# A Nanobody on the Strand Face of a MoaD/ThiS Family Protein

## The covered surface

The target's covered surface is a greasy patch on its strands, flanked by a polar loop, a cluster of arginines and a mixed-charge helix. The target is a MoaD/ThiS family protein from Planctomycetota; many members of this family are small sulfur carriers. The binder is a nanobody.

Target sequence: MLRGKDRADEIEHRRLTTSTTITIHVPRELRVECNGARELSLSASSVRAALDELKRQLPTLYRNICDETGAVRRHLNLFVNSAHVRERQGLETVLVPGDTLFILPAVSGG

Starting binder sequence: EVQLVESGGGLVQAGGSLRLSCVASGITLGDNFLAWYRQPPGNERDWVATIYGGSPGYADSVKGRFTVSRDNAKNTLYLQMNSLEPEDTATYYCWDLEYEIWGQGTLVTVSS

Structure prediction before any mutation:
Amino acid sequence: MLRGKDRADEIEHRRLTTSTTITIHVPRELRVECNGARELSLSASSVRAALDELKRQLPTLYRNICDETGAVRRHLNLFVNSAHVRERQGLETVLVPGDTLFILPAVSGG
Amino acid sequence: EVQLVESGGGLVQAGGSLRLSCVASGITLGDNFLAWYRQPPGNERDWVATIYGGSPGYADSVKGRFTVSRDNAKNTLYLQMNSLEPEDTATYYCWDLEYEIWGQGTLVTVSS
Repeated sequence: MLRGKDRADEIEHRRLTTSTTITIHVPRELRVECNGARELSLSASSVRAALDELKRQLPTLYRNICDETGAVRRHLNLFVNSAHVRERQGLETVLVPGDTLFILPAVSGG
Repeated sequence: EVQLVESGGGLVQAGGSLRLSCVASGITLGDNFLAWYRQPPGNERDWVATIYGGSPGYADSVKGRFTVSRDNAKNTLYLQMNSLEPEDTATYYCWDLEYEIWGQGTLVTVSS
């Protein structure tokens, strides 16, 4: 598992008492917002919590993923490992240590 | 060159089964995030199934009827489709996240 060398490393140090370390896979077009990192490491026990942590630590990246209401933008799909969050509990989907949250394009233009 | 090629589509009656294959060349599928999508006639492409590592995931509309699997020795992703329904009629595409590439698609037509 690769980690970013800049702002993504600052996220790593924010481990909470629950110690639910997960990986976020950043789609290619958004990597400029996290210094080119393909993956980020952070601590969160739900998808909502992971997005809230991004909002706090990398607000520009967050705004590209979620709108001002906190909803995920329509052109993105979120997966926890192999499961689309819409088939689970949406943003309340539980994360366990070692999970990867994939932020992927839903439709590529057309 | 990097390429994904789907095959196994065709015409099948409702209740029937098909197995789709997606053969990769120029890359190794390995434990990549791999997915099947489908595009019904006149509709948008939509997610069907994913495999990441050894863990599969399915859209509710296909859960219990479709099975995604990978054979790394053959560098091939499969979609086993059972109990097919007319609403499963679509062009089916495979997707590899690592290279962000699509296959060219294989048409499945389910007749009533």

Residues are numbered sequentially along each chain, not by an antibody scheme. Structures and outcomes alike are a computer model's opinion, not laboratory measurements.

In the starting model, binder F33 (CDR1) and L97 (CDR3) covered the target's F102 and L104, with F33 also reaching F79 and L97 reaching H25. Binder Y52, S55 and P56 (CDR2) met the target loop around S82. In CDR3, binder E98 formed a salt bridge with target R38. At the framework edge, binder D46 paired with target R86.

Each mutant below was built on the reference, the best design so far, and replaced it only if predicted to bind better.

## The central patch and the S82 loop

The first mutant combined L29F in CDR1 with L97M in CDR3. The predicted effect on affinity was beneficial, and both swaps entered the reference. M97 touched the same target residues as L97 had: H25, F102 and L104. Residue 29 had no steady target contact before or after. The contacts therefore do not explain the gain, nor which swap supplied it.

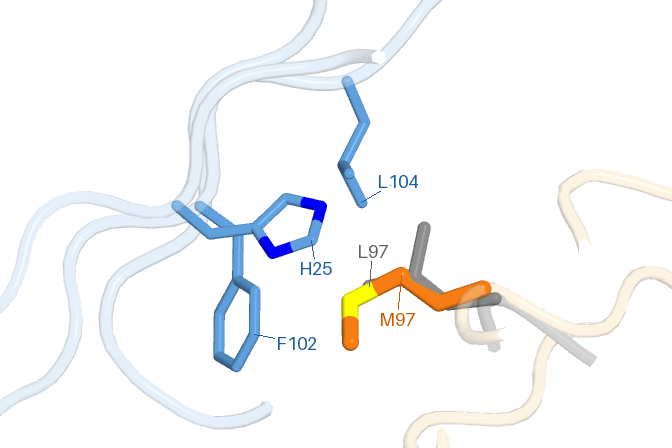
Close-up of L97M, with the old side chain in gray, the new one in orange and target residues H25, F102 and L104 in blue. Dashes in these pictures mark polar contacts in a single prediction; the text counts only contacts that most of the models share.

T50V/S55L changed two CDR2 residues beside the target loop. It left the binder about equally good, by prediction. V50 kept T50's contact with target S82 and added F79. L55 still hydrogen-bonded to S82, because that bond came from the binder's backbone. Keeping these contacts probably made the swaps tolerable.

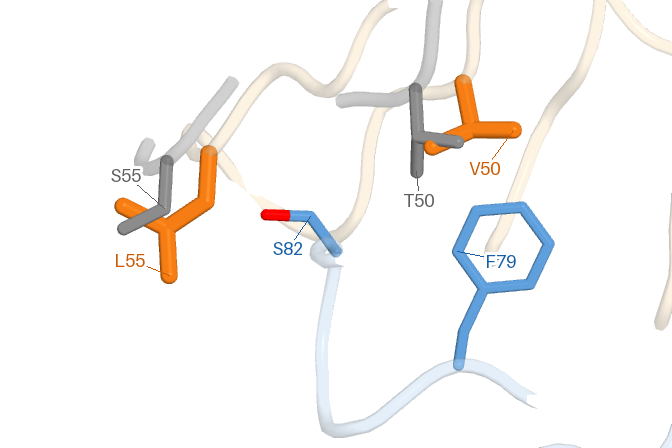
Close-up of T50V and S55L beside target residues F79 and S82.

## The arginine edge

Y99F/E100R altered the tip of CDR3. Set against the reference, its predicted affinity came out far behind. Y99 had only grazed target R28, and F99 lost even that. The E100 side chain had hydrogen-bonded to the backbone of R28 and rested against that residue. R100 instead brought a second positive charge near R28, though it paired with target E29. Repulsion between like charges is a plausible reason.

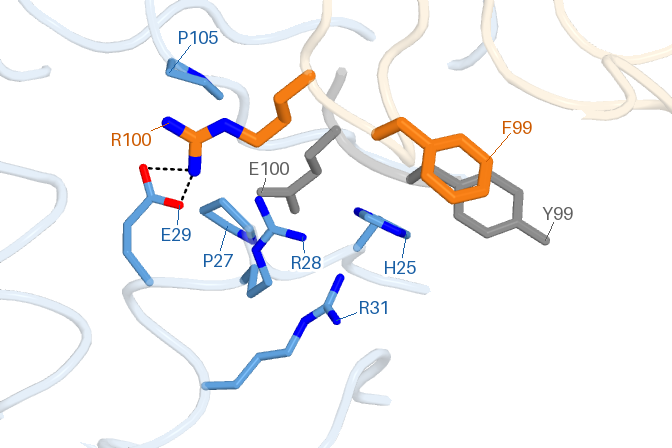
Close-up of Y99F and E100R among target residues H25, P27, R28, E29, R31 and P105.

Y52F/E100K joined a CDR2 swap to another charge reversal in CDR3. Against the reference, it lost heavily on predicted affinity. F52 kept only F102 of Y52's contacts, giving up N81 and S82. K100 left R28 for E29 and P105, while binder E98 gained a salt bridge with R28. A positive side chain seems ill suited to this arginine-rich edge, but the mutant does not separate the two swaps.

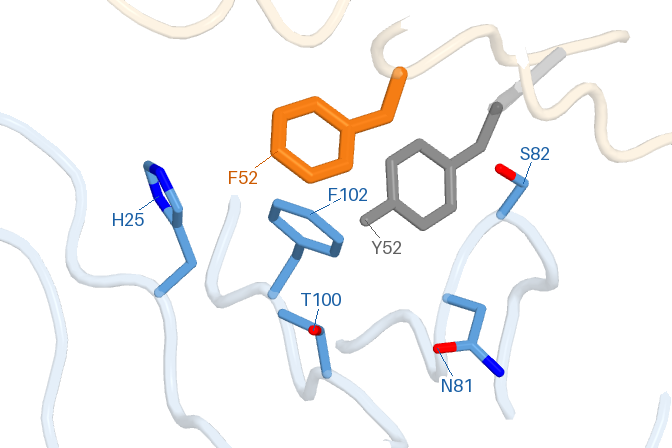
Close-up of Y52F near target residues H25, N81, S82, T100 and F102.

## F33, Y52 and the middle of the interface

F33D/P56G changed the CDR1 aromatic and a CDR2 turn residue. Binding was predicted to be far weaker. F33 had covered target F79, F102 and L104, while the backbone of P56 had hydrogen-bonded to S82. The model gave no trustworthy placement for either replacement, so their new contacts cannot be read. A charged aspartate is a poor match for a greasy patch, which may account for part of the loss.

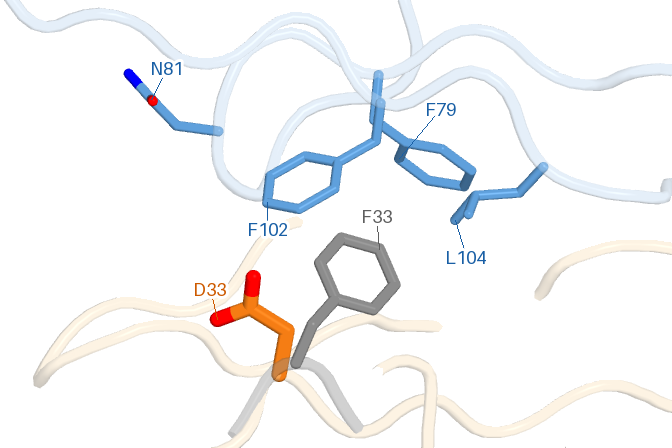
Close-up of F33D, laid onto the earlier design's pose, with target residues F79, N81, F102 and L104.

G57Q/M97P paired a longer polar side chain in CDR2 with a proline in CDR3. It rendered the binder much less potent, according to the prediction. Q57 lay against target S82 and A83, where G57 had only brushed S82. P97 kept L104 but lost H25 and F102. The hydrogen bond from P56 to S82 also disappeared, while E98 gained bonds to H25 and R31. These mixed changes do not settle the cause.

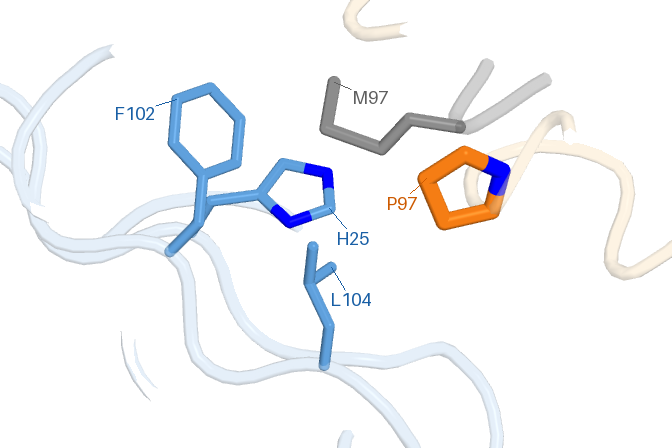
Close-up of M97P near target residues H25, F102 and L104.

F33P/Y52N removed two aromatic side chains, one from CDR1 and one from CDR2. The predicted effect on affinity was strongly detrimental. P33 and N52 each retained only F102. Elsewhere, P56 lost its bond to S82, W95 its contact with L104, and M97 its contact with H25. Less aromatic surface over the patch is a reasonable explanation, though the share of each swap is unknown.

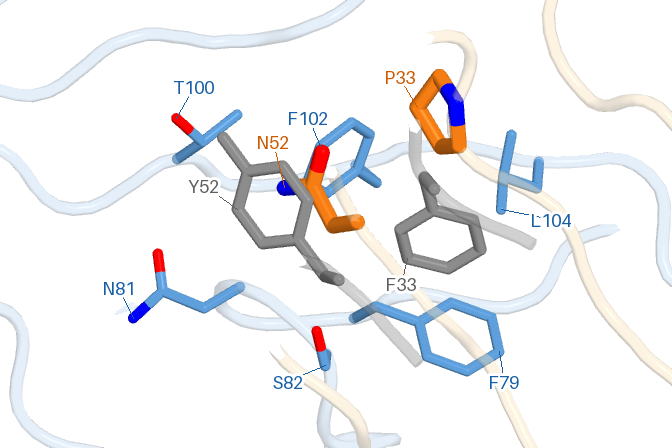
Close-up of F33P and Y52N around target residues F79, N81, S82, T100, F102 and L104.

Y52S/S55R/M97L combined two CDR2 swaps with a return to leucine in CDR3. It left a far weaker binder, by prediction. S52 merely skimmed S82 and F102, losing Y52's broad contact. R55 kept the backbone bond to S82 and added a hydrogen bond to N81. L97 held all of M97's contacts. The small serine's loss of aromatic surface is the likeliest reason visible here.

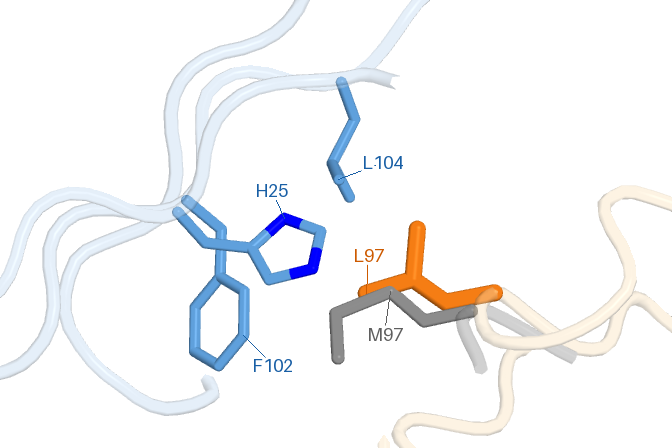
Close-up of M97L near target residues H25, F102 and L104.

L34T/M97L set the same leucine beside a polar swap in CDR1. Its predicted affinity came out about even with the reference. Residue 34 had no steady target contact in either form, and L97 again covered H25, F102 and L104. Framework W47 did lose its contact with target E87. The largely preserved contacts fit the small predicted effect.

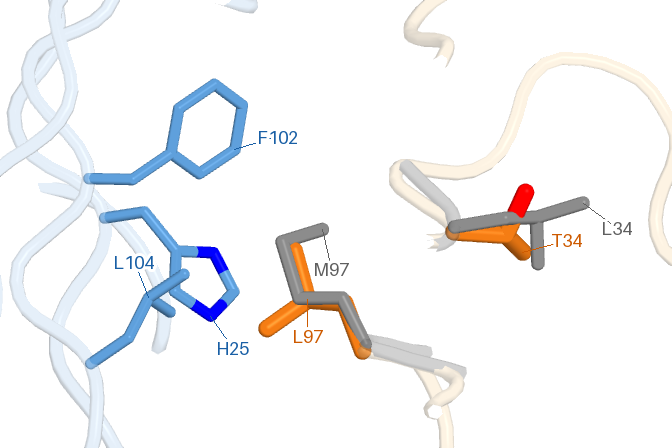
Close-up of L34T and M97L with target residues H25, F102 and L104.

## CDR1 and its neighbors

F33Y/Y58F/Y99P touched all three CDRs. Against the reference, it roughly tied on predicted affinity. Y33 kept F102 and L104, lost F79, and used its side chain to hydrogen-bond to the backbone of N81. F58 grazed E87 as Y58 had, and P99 had no steady contact. E98 gained bonds to H25 and R31, but W47 lost E87, Y52 lost N81 and P56 lost its bond to S82. Tyrosine's retained aromatic ring may have helped to balance the losses.

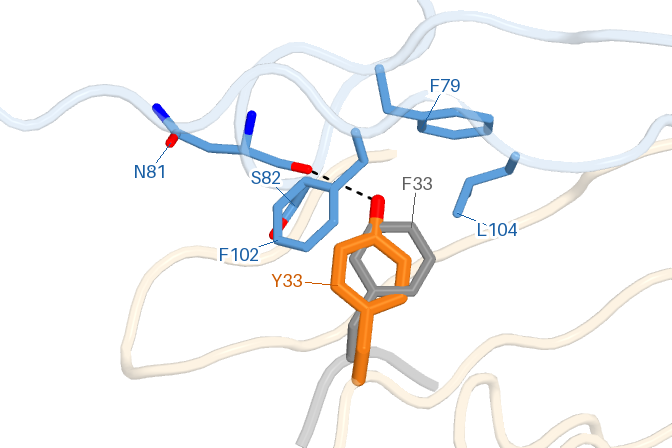
Close-up of F33Y near target residues F79, N81, S82, F102 and L104.

P56G/G57N/E98L altered the CDR2 turn and an acidic residue in CDR3. Binding was predicted to be far weaker. G56 lost its hold on S82, although N57 hydrogen-bonded to S82 and also met A83. L98 could not form E98's salt bridge with R38, keeping only a backbone hydrogen bond. E100 turned to H25 and R28, while D60 lost E87 and M97 lost L104. Loss of negative charge opposite R38 may have contributed, but three swaps came together.

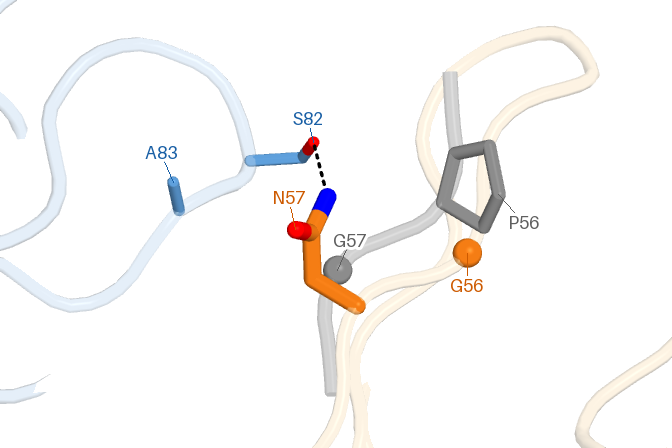
Close-up of P56G and G57N beside target residues S82 and A83.

N32D/L34V/M97A placed two swaps in CDR1 and a much smaller side chain in CDR3. It rendered the binder more potent, by prediction, and all three swaps entered the reference. Residues 32 and 34 had no steady target contact before or after. A97 kept only L104, giving up H25 and F102, and W47 lost E87. Y52 gained contact with T100. The contacts do not explain why fewer of them at position 97 accompanied a better prediction.

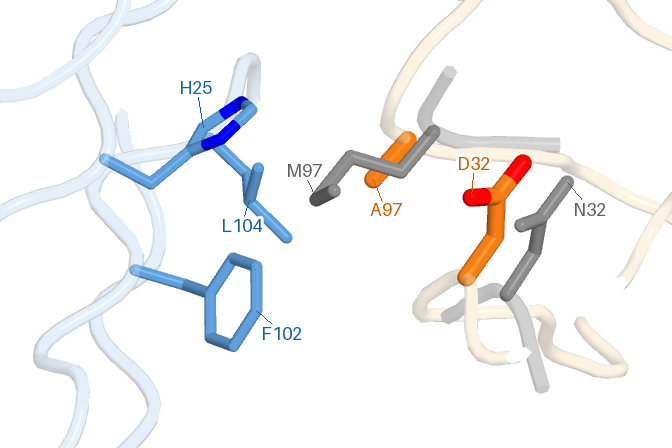
Close-up of N32D and M97A with target residues H25, F102 and L104.

F33L/S55F/Y99H was tested on this new reference. The predicted effect on affinity was strongly detrimental. L33 kept F102 and L104 but lost F79. F55 and H99 preserved the backbone hydrogen bonds to S82 and R28, respectively, and W47 regained E87. The loss of an aromatic ring at position 33 is a plausible cause, though the other swaps may have contributed.

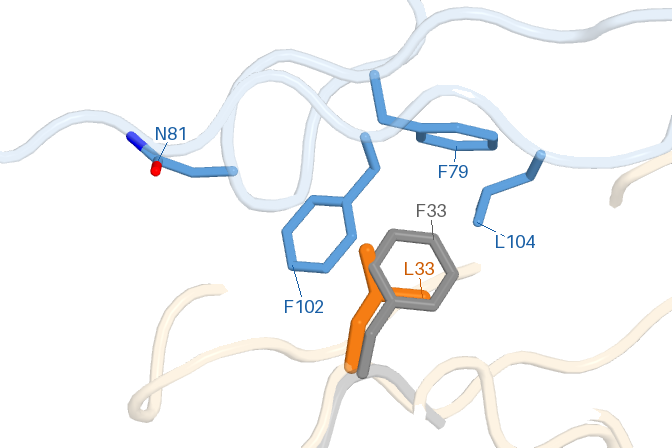
Close-up of F33L near target residues F79, N81, F102 and L104.

## From the arginine edge to the S82 loop

Y99W/E100D kept an aromatic and an acid at the tip of CDR3. It left the binder far weaker, by prediction. W99 rested against R28 but lost Y99's backbone hydrogen bond to it. D100 lost E100's contacts with R28 and only skimmed P105. Aspartate has glutamate's charge but a shorter side chain, which may explain the lost reach.

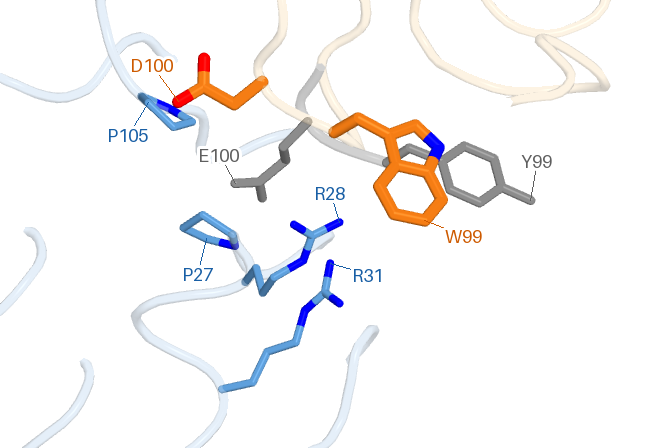
Close-up of Y99W and E100D among target residues P27, R28, R31 and P105.

Y52F/P56L changed two CDR2 residues over the loop. Its predicted affinity came out about level with the reference. F52 stayed against N81, T100 and F102, but lost S82 and the hydrogen bond to T100. L56 preserved the backbone bond to S82, while S55 exchanged its own backbone bond to S82 for a side-chain one. Retaining the aromatic ring at position 52 probably limited the cost of losing the hydroxyl.

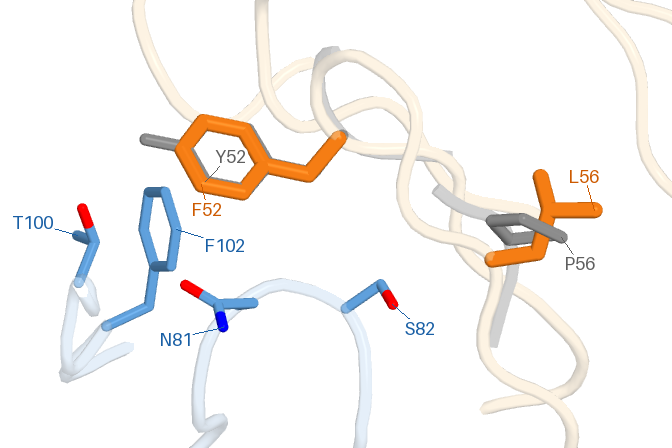
Close-up of Y52F and P56L with target residues N81, S82, T100 and F102.

F33M/P56S tried a flexible greasy side chain in CDR1 and a small polar one in CDR2. Against the reference, it plainly lost on predicted affinity. M33 still touched F79, F102 and L104, and S56 kept its backbone bond to S82. W47 gained E87, and S55 again switched to a side-chain bond with S82. The contacts alone do not explain the loss; the missing aromatic ring at position 33 is one possibility.

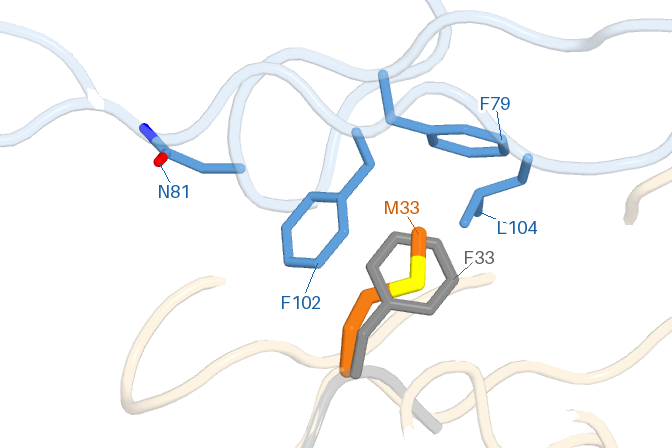
Close-up of F33M with target residues F79, N81, F102 and L104.

## The charged margins

A59R/E100D placed a positive charge at the CDR2 edge and a shorter acid in CDR3. Binding was predicted to be far weaker. A59 had grazed R86 and E87, whereas R59 brought its charge close to R86. D100 lost R28 and sat near the like-charged E29. Repulsion at either site could have contributed, and the mutant cannot separate them.

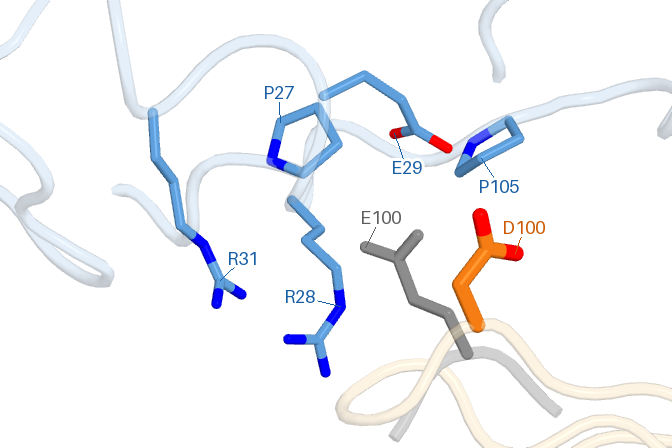
Close-up of E100D among target residues P27, R28, E29, R31 and P105.

F33Y/Y99W/E100R joined a CDR1 swap to two at the tip of CDR3. It rendered the binder much less potent, by prediction. The model placed none of the new side chains reliably, so no replacement contacts can be claimed. The reference had used F33 on the greasy patch and both Y99 and E100 at R28. Reversing the charge at position 100 beside an arginine is a plausible source of trouble, but not an isolated one.

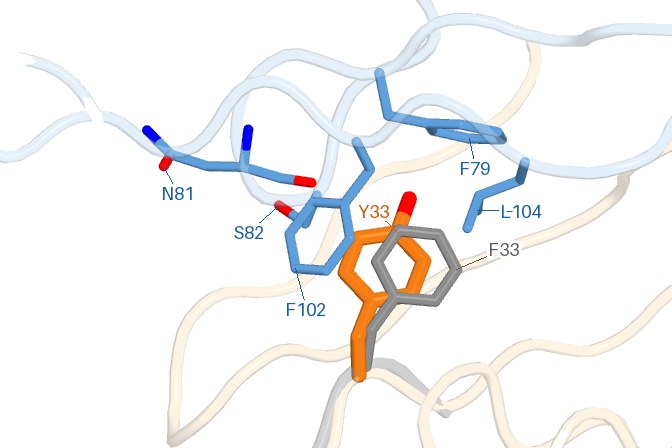
Close-up of F33Y, laid onto the earlier design's pose, with target residues F79, N81, S82, F102 and L104.

W95L/E98Y changed two CDR3 residues. The predicted effect on affinity was close to none. L95 lost W95's contacts with L104 and P105. Y98 gave up the salt bridge to R38, but lay against that arginine and formed a backbone hydrogen bond to it. E100 gained contact with P27 and a salt bridge with R31. The new contacts around the arginines may have offset the losses.

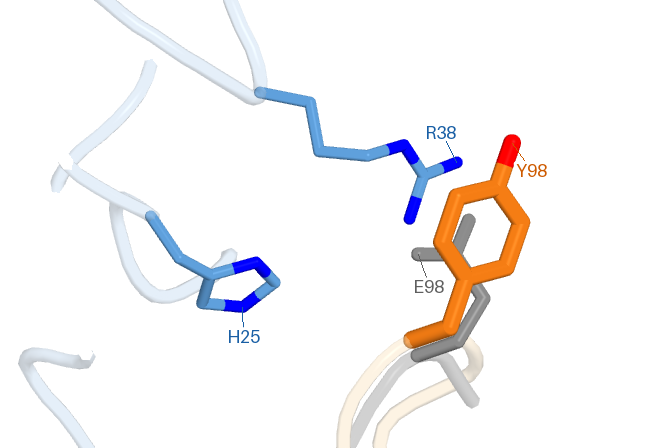
Close-up of E98Y beside target residues H25 and R38.

The best design was therefore the reference set by N32D/L34V/M97A, which also carried the earlier L29F. Its predicted improvement over the starting design was large.

Final binder sequence: EVQLVESGGGLVQAGGSLRLSCVASGITFGDDFVAWYRQPPGNERDWVATIYGGSPGYADSVKGRFTVSRDNAKNTLYLQMNSLEPEDTATYYCWDAEYEIWGQGTLVTVSS

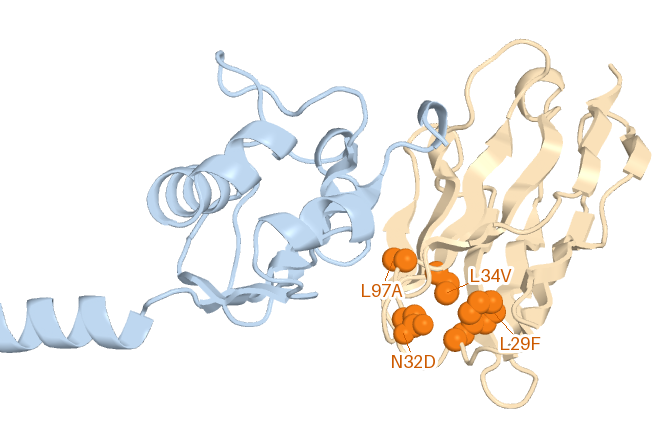
The whole final complex, with the target in pale blue, the binder in pale orange and the side chains that differ from the start as orange spheres.

## What this target wants from a binder

The predictions favor an aromatic side chain at binder position 33, over target F79, F102 and L104. Phenylalanine served throughout the best designs, and tyrosine held level in one combination but not in another that also changed the CDR3 tip. Mutants with aspartate, proline, leucine or methionine there all fell behind, though always alongside other swaps. Position 52 also favors an aromatic: phenylalanine could stand in for tyrosine, while serine and asparagine appeared only in much weaker mutants.

At position 100, glutamate is the safest choice beside target R28. Arginine, lysine and even the shorter aspartate all accompanied large predicted losses, so both charge and length seem to matter, although no mutant tested this position alone. Position 98 can address R38 with glutamate's charge or, in one combination, with tyrosine's ring.

Around S82, binder backbone hydrogen bonds from positions 55 and 56 allow some side-chain freedom. Leucine was tolerated at each in separate mutants, while glycine at position 56 occurred only in much weaker ones. Position 97 accepts leucine or methionine, and alanine belongs to the best design; more contact there was not clearly better. Finally, the predictions advise against adding positive charge near R28 or R86, and against judging a swap by its contact with the target alone.